Student: The target is a Rieske 2Fe-2S domain-containing protein from Cyanophyceae, and the binder is a 67-residue minibinder.

Target sequence: MALAEDGKQIEANALLATAKPGIPILVKGLPDRSVDYLIIQDGPQIAEYAISPICTHLGCTVEWDLEKNHFICPCHGSQYDSQGRVVRGPAKRSLPLITVVVKQNPIRLVDRKPAVDPR

Starting binder: QSREERIRENAERMRREMEEFVRKNPGASKEEIQDKLLEIAKVLEKSFKDEKEYHETYHIVWKRFMQ

Co-folded model of the target and the binder:
């Protein structure tokens, strides 16, 4: 299940009451204790995917840059848009996606790519 | 030709072009240097056997110019 940084379970309605569309939220909830970026879409609604923060160049963790509205890798400067599509190298591939199940309360992360890439 | 030899040769080719760029553009910003490195890597795209060679080669050259 998806967890906030403080380890509390994420309730969809509570999250949407304060979330801002277009600003990714760092969450936990996969068995390997990794973090992923939860995406809030217009509506607002929680996207059915999260974005892996692992740069596709050499594996550094990307960070969200509020001014550029991009994920930026601190290691070699790769950049990705708000949907994780690569927009500046050296990375050549988009960030991997993680499935989010939003019809459950609390919401859950599943270590599986979406059946259809929404990008 | 071995993977190690290919990486060494491609890194050397990229390094020479980067040194020429920096010599001609002594005031280049870190962003401009990075953009040039991306351009050079694109020109040599077919010289890399796979993405892993591209990544390793890019990293070797990047460290020299971006510290």
């Amino acid at each position: 299940m998806a967890l906030a940084e403080d380890g509390k379970q994420i309730e969809a309605n509570a999250l949407l009451a304060t979330a801002k569309p277009g600003i990714p939220i760092l969450v936990k909830g996969l068995p390997d204790r990794s973090v992923d970026y939860l995406i809030i879409q217009d509506g607002p609604q929680i996207a059915e995917y999260a974005i892996s923060p692992i740069c596709t160049h050499l594996g550094c963790t990307v960070e969200w840059d509020l001014e550029k509205n991009h994920f930026i890798c601190p290691c070699h400067g790769s950049q990705y848009d708000s949907q994780g599509r690569v927009v500046r190298g050296p990375a050549k591939r988009s960030l991997p996606l993680i499935t989010v199940v939003v019809k459950q309360n609390p919401i859950r992360l599943v270590d599986r790519k979406p059946a259809v890439d929404p990008r | 030709q071995s993977r190690e030899e290919r990486i060494r040769e491609n890194a050397e080719r990229m390094r020479r072009e980067m040194e020429e760029f920096v010599r001609k553009n002594p005031g280049a910003s870190k962003e401009e240097i990075q953009d040039k490195l991306l351009e050079i890597a694109k020109v040599l795209e077919k010289s890399f056997k796979d993405e892993k060679e591209y990544h390793e080669t890019y990293h070797i050259v990047w460290k020299r110019f971006m510290q």

Where is the site?

Tutor: Mostly on target loops, around H57, L58, C75, H76 and the stretch from R88 to R93, which face the binder's helices 2 and 3. All structures and outcomes here are computed predictions, not measurements. Each round compares a mutation with the best design so far, the reference.

Student: Is L38F, in the binder's helix 2, likely to strengthen binding?

Tutor: No, it probably weakens it. L38 rests against the target's G89 and P90, while the phenylalanine variant has no reliable predicted pose. A rigid ring may fit poorly so close to the target's backbone.

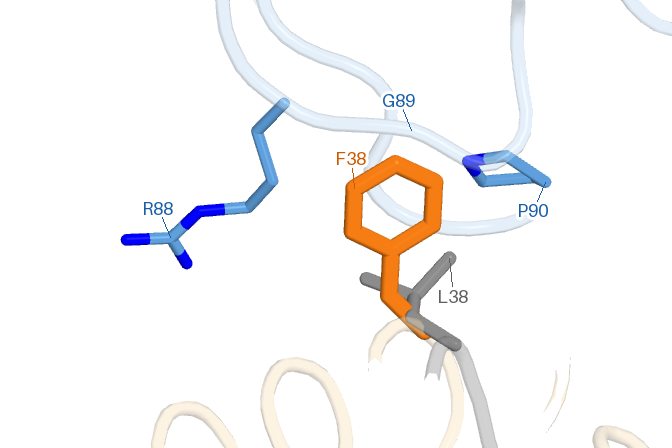
L38F near target R88, G89 and P90, with the old side chain gray, the new one orange and target residues blue. Only one of the repeated predictions is pictured each time, with dashes for its possible hydrogen bonds; the discussion ignores those that don't recur across predictions.

Student: If we swap in L38Q, does the binder hold on any differently?

Tutor: Yes, it is predicted to lose some hold, and its placement becomes uncertain. Glutamine brings a polar amide to the G89 and P90 surface, which plausibly prefers leucine's hydrocarbon.

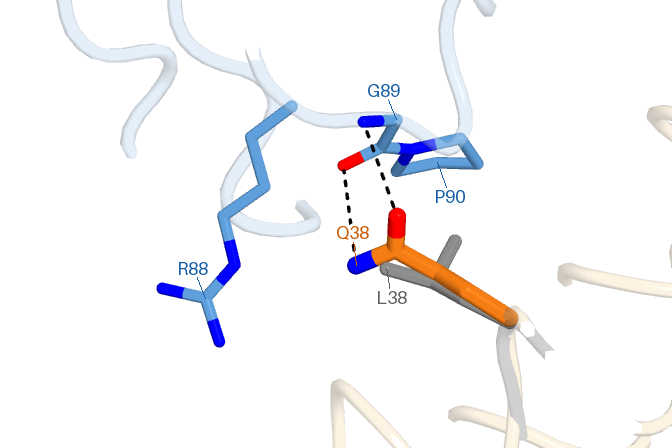
L38Q beside target R88, G89 and P90.

Student: How does K42A, further along helix 2, stack up against the reference?

Tutor: Roughly level in predicted binding. Neither lysine nor alanine keeps a steady contact with the target, so the reference retains K42.

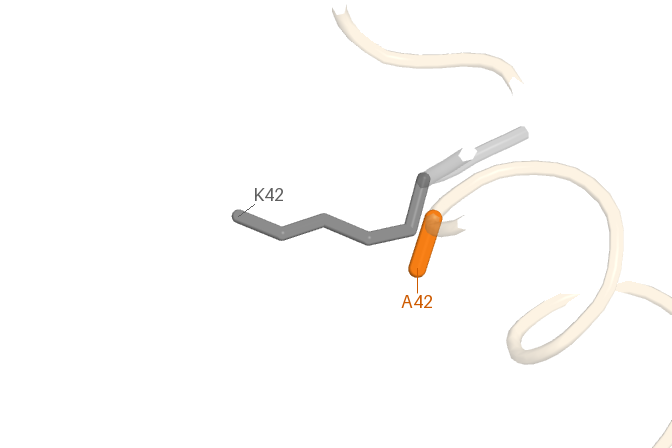
K42A, with no target residue near enough to be drawn.

Student: Is E45T, also in helix 2, likely to help binding?

Tutor: No, it probably hurts. E45 only grazes the target's K92, and the threonine variant cannot be placed with confidence. Lost charge attraction or threonine's poorer fit in a helix could matter, but so faint a contact doesn't explain the result.

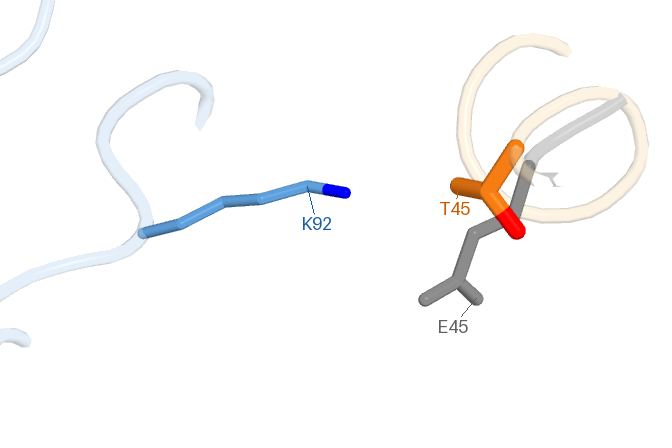
E45T laid onto the earlier design's pose, near target K92.

Student: Does L38I change the binder's hold?

Tutor: Yes, the predicted hold is weaker, with no dependable pose. Isoleucine is as greasy as leucine but branches nearer the backbone, so the fit against G89 and P90 seems to depend on shape too.

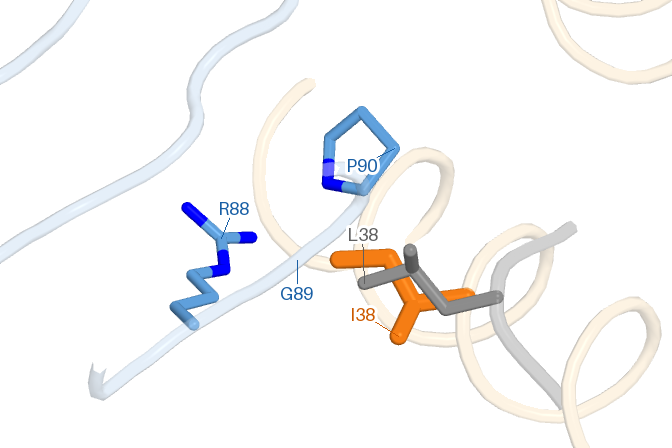
L38I next to target R88, G89 and P90.

Student: How does Q34H, in helix 2, compare with the reference?

Tutor: It comes out ahead in the predictions and becomes the new reference. Q34 simply leans on the target's R88. Histidine keeps that contact, reaches G77, and hydrogen-bonds to R88 and the backbone of G89. Its compact ring can both donate and accept hydrogen bonds, which likely suits this spot. The binder's W62 gives up its packing against C75, evidently a tolerable cost.

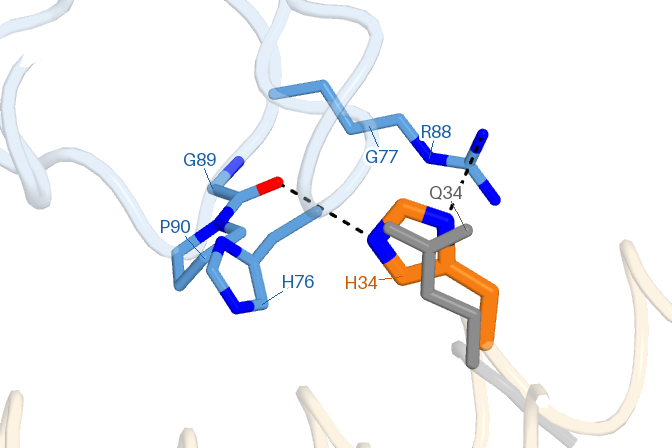
Q34H among target H76, G77, R88, G89 and P90.

Student: Is W62Q, in helix 3, likely to improve binding?

Tutor: No, it probably weakens it. In the reference, W62 lies against the target's H76 and hydrogen-bonds to the backbone of C75. The glutamine variant has no trustworthy pose, perhaps because an amide can hydrogen-bond but cannot replace a broad aromatic face.

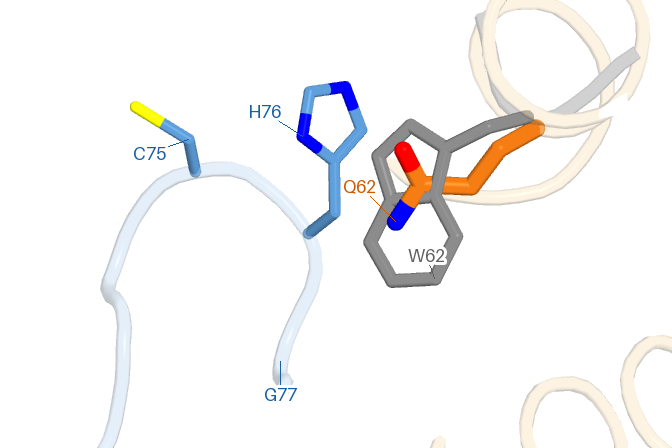
W62Q beside target C75, H76 and G77.

Student: With H34D, does the binder hold on differently?

Tutor: Yes, its modelled grip slips and its position is unclear. Aspartate might seem a natural partner for R88, but it lacks the ring that meets G77 and cannot donate a hydrogen bond, which may be what the G89 backbone needs.

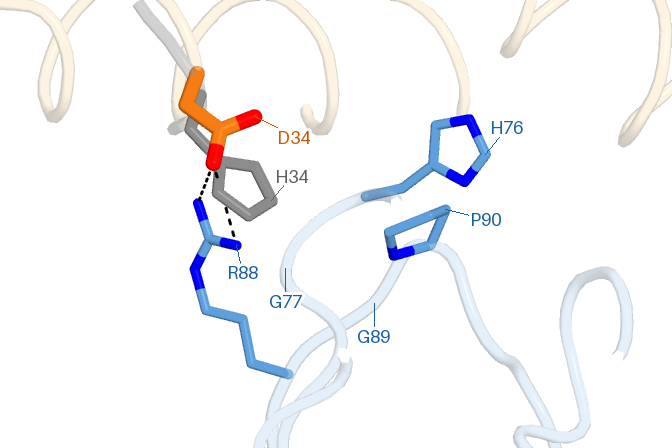
H34D among target H76, G77, R88, G89 and P90.

Student: Where does L38Q stand now that the reference carries H34?

Tutor: Far behind in predicted binding. Leucine still covers G89 and P90 in the reference, and glutamine again yields no convincing pose. H34 apparently cannot make up for losing that nonpolar contact.

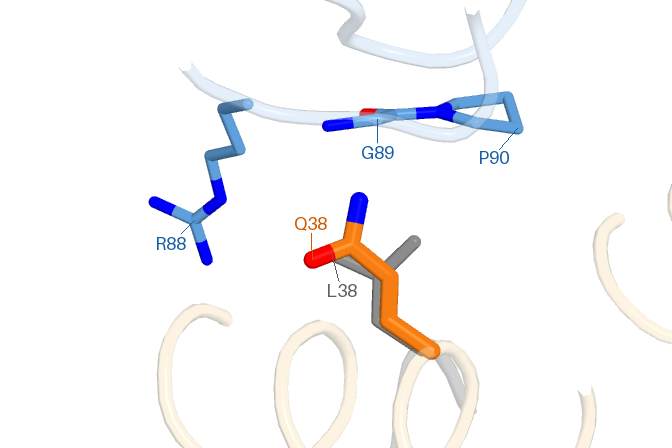
L38Q in the H34 design, near target R88, G89 and P90.

Student: Is E31D, in helix 2, likely to strengthen binding?

Tutor: Yes, likely, and it joins H34 in the reference. E31 forms a salt bridge with the target's R88. Aspartate keeps the bridge and adds a hydrogen bond from its own backbone to R88. The shorter side chain may draw the arginine closer to the helix.

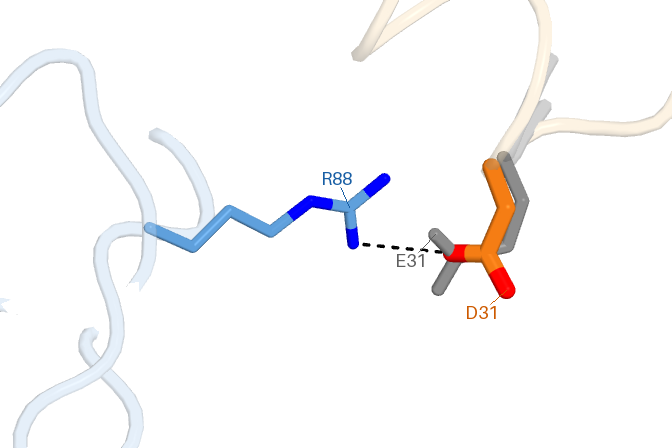
E31D facing target R88.

Student: Does swapping in D31Y alter the hold?

Tutor: Yes, the predicted hold drops sharply, and no pose is reliable. Tyrosine is bulky and neutral, so it cannot reproduce aspartate's salt bridge with R88 and may also disturb the backbone hydrogen bond.

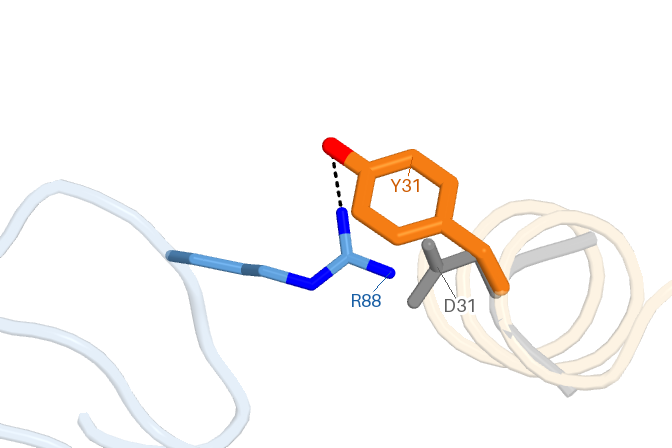
D31Y facing target R88.

Student: How does H34W measure up?

Tutor: Far behind the reference, by prediction. Histidine fits against G77 and R88 while bonding to the G89 backbone, whereas the tryptophan variant has no well-defined placement. Its double ring is probably too large here.

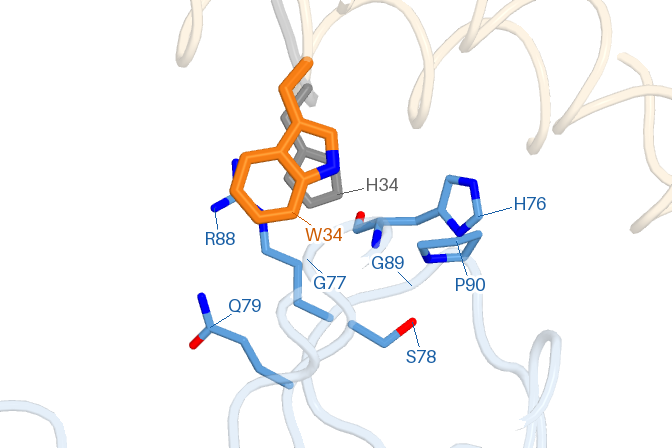
H34W surrounded by target H76, G77, S78, Q79, R88, G89 and P90.

Student: Is H55N, in helix 3, likely to tighten binding?

Tutor: Yes, likely by a large margin, so N55 is carried forward with D31 and H34. H55 touches the target's H57 and L58 and hydrogen-bonds to H57. Asparagine still touches both, but now its side chain bonds to the backbone of H57, while its own backbone also bonds to H57. A small amide plausibly lets the helix settle closer to this loop.

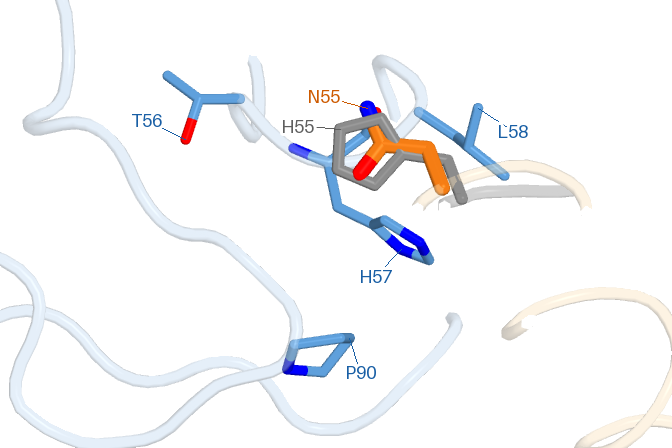
H55N near target T56, H57, L58 and P90.

Student: Does the binder hold on any differently with W62F?

Tutor: Yes, it is expected to hold less well. Phenylalanine sits against C75 and H76 but lacks the ring NH to bond with the C75 backbone. Elsewhere, D31 loses its salt bridge and backbone hydrogen bond to R88, and H34 trades its bond to the G89 backbone for one to the H76 backbone. That suggests the whole binder shifts.

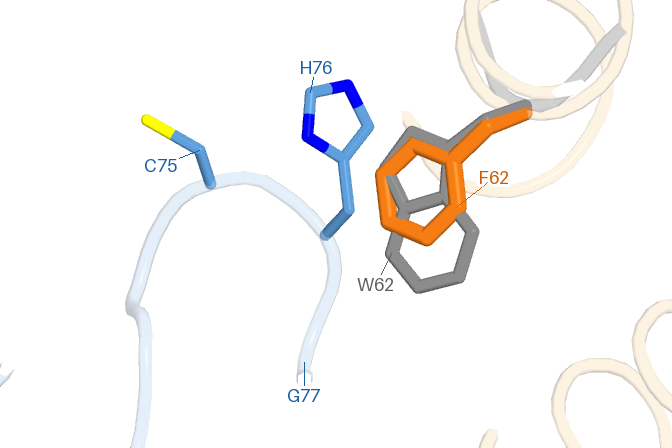
W62F beside target C75, H76 and G77.

Student: How does W62R stack up?

Tutor: Far behind in the modelling, with its pose in doubt. Arginine can donate hydrogen bonds, but a flexible, charged chain seems a poor substitute for the ring system that covers H76 and bonds to C75.

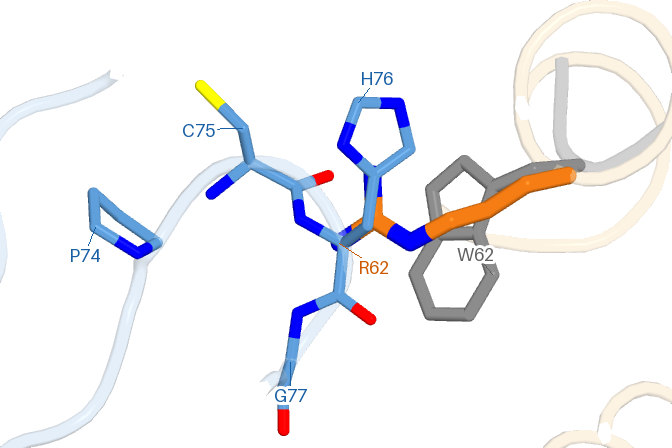
W62R laid onto the earlier design's pose, near target P74, C75, H76 and G77.

Student: Is L38Y likely to strengthen binding?

Tutor: No, it probably weakens it greatly. Tyrosine still contacts G89 and P90, as leucine does, but H34 loses its hydrogen bond to R88 and W62 loses its bond to the C75 backbone. The larger side chain may prop the interface apart.

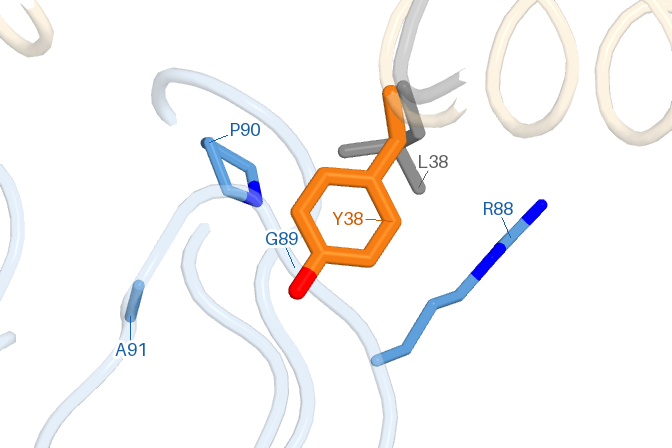
L38Y next to target R88, G89, P90 and A91.

Student: Which design is best overall?

Tutor: The one carrying E31D, Q34H and H55N. It is predicted to bind far better than the start, with a confidently modelled interface.

Final binder: QSREERIRENAERMRREMEEFVRKNPGASKDEIHDKLLEIAKVLEKSFKDEKEYNETYHIVWKRFMQ

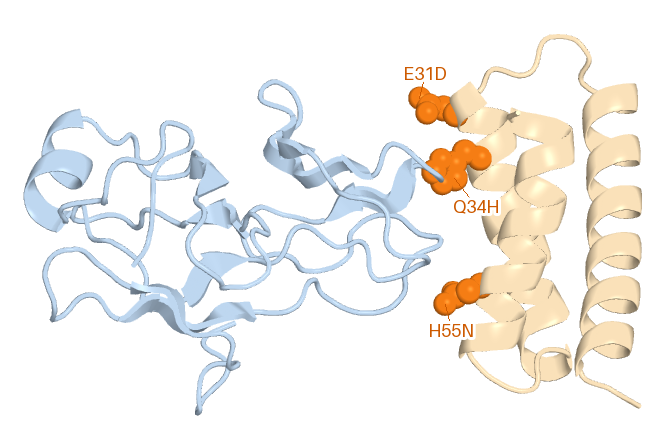
The final complex, with the target pale blue, the binder pale orange and side chains that differ from the start as orange spheres.

Student: So what does this target want from a binder?

Tutor: On helix 2, the predictions favor a short acid at 31 and a histidine at 34, both engaging the target's R88, with leucine at 38 against G89 and P90. On helix 3, they favor asparagine's small amide at 55 for H57, and tryptophan at 62, offering both an aromatic face to H76 and a hydrogen bond to C75.

Other binder contacts are present but untested by mutation: D35 and E51 form salt bridges with R88 and R93, Y54 and Y58 lie against P90, and H59 meets L58 and H76.

The predictions argue against tyrosine at 31, aspartate or tryptophan at 34, and threonine at 45. At 38, avoid aromatic, polar or beta-branched replacements, and at 62, avoid giving up either the ring or its hydrogen bond donor.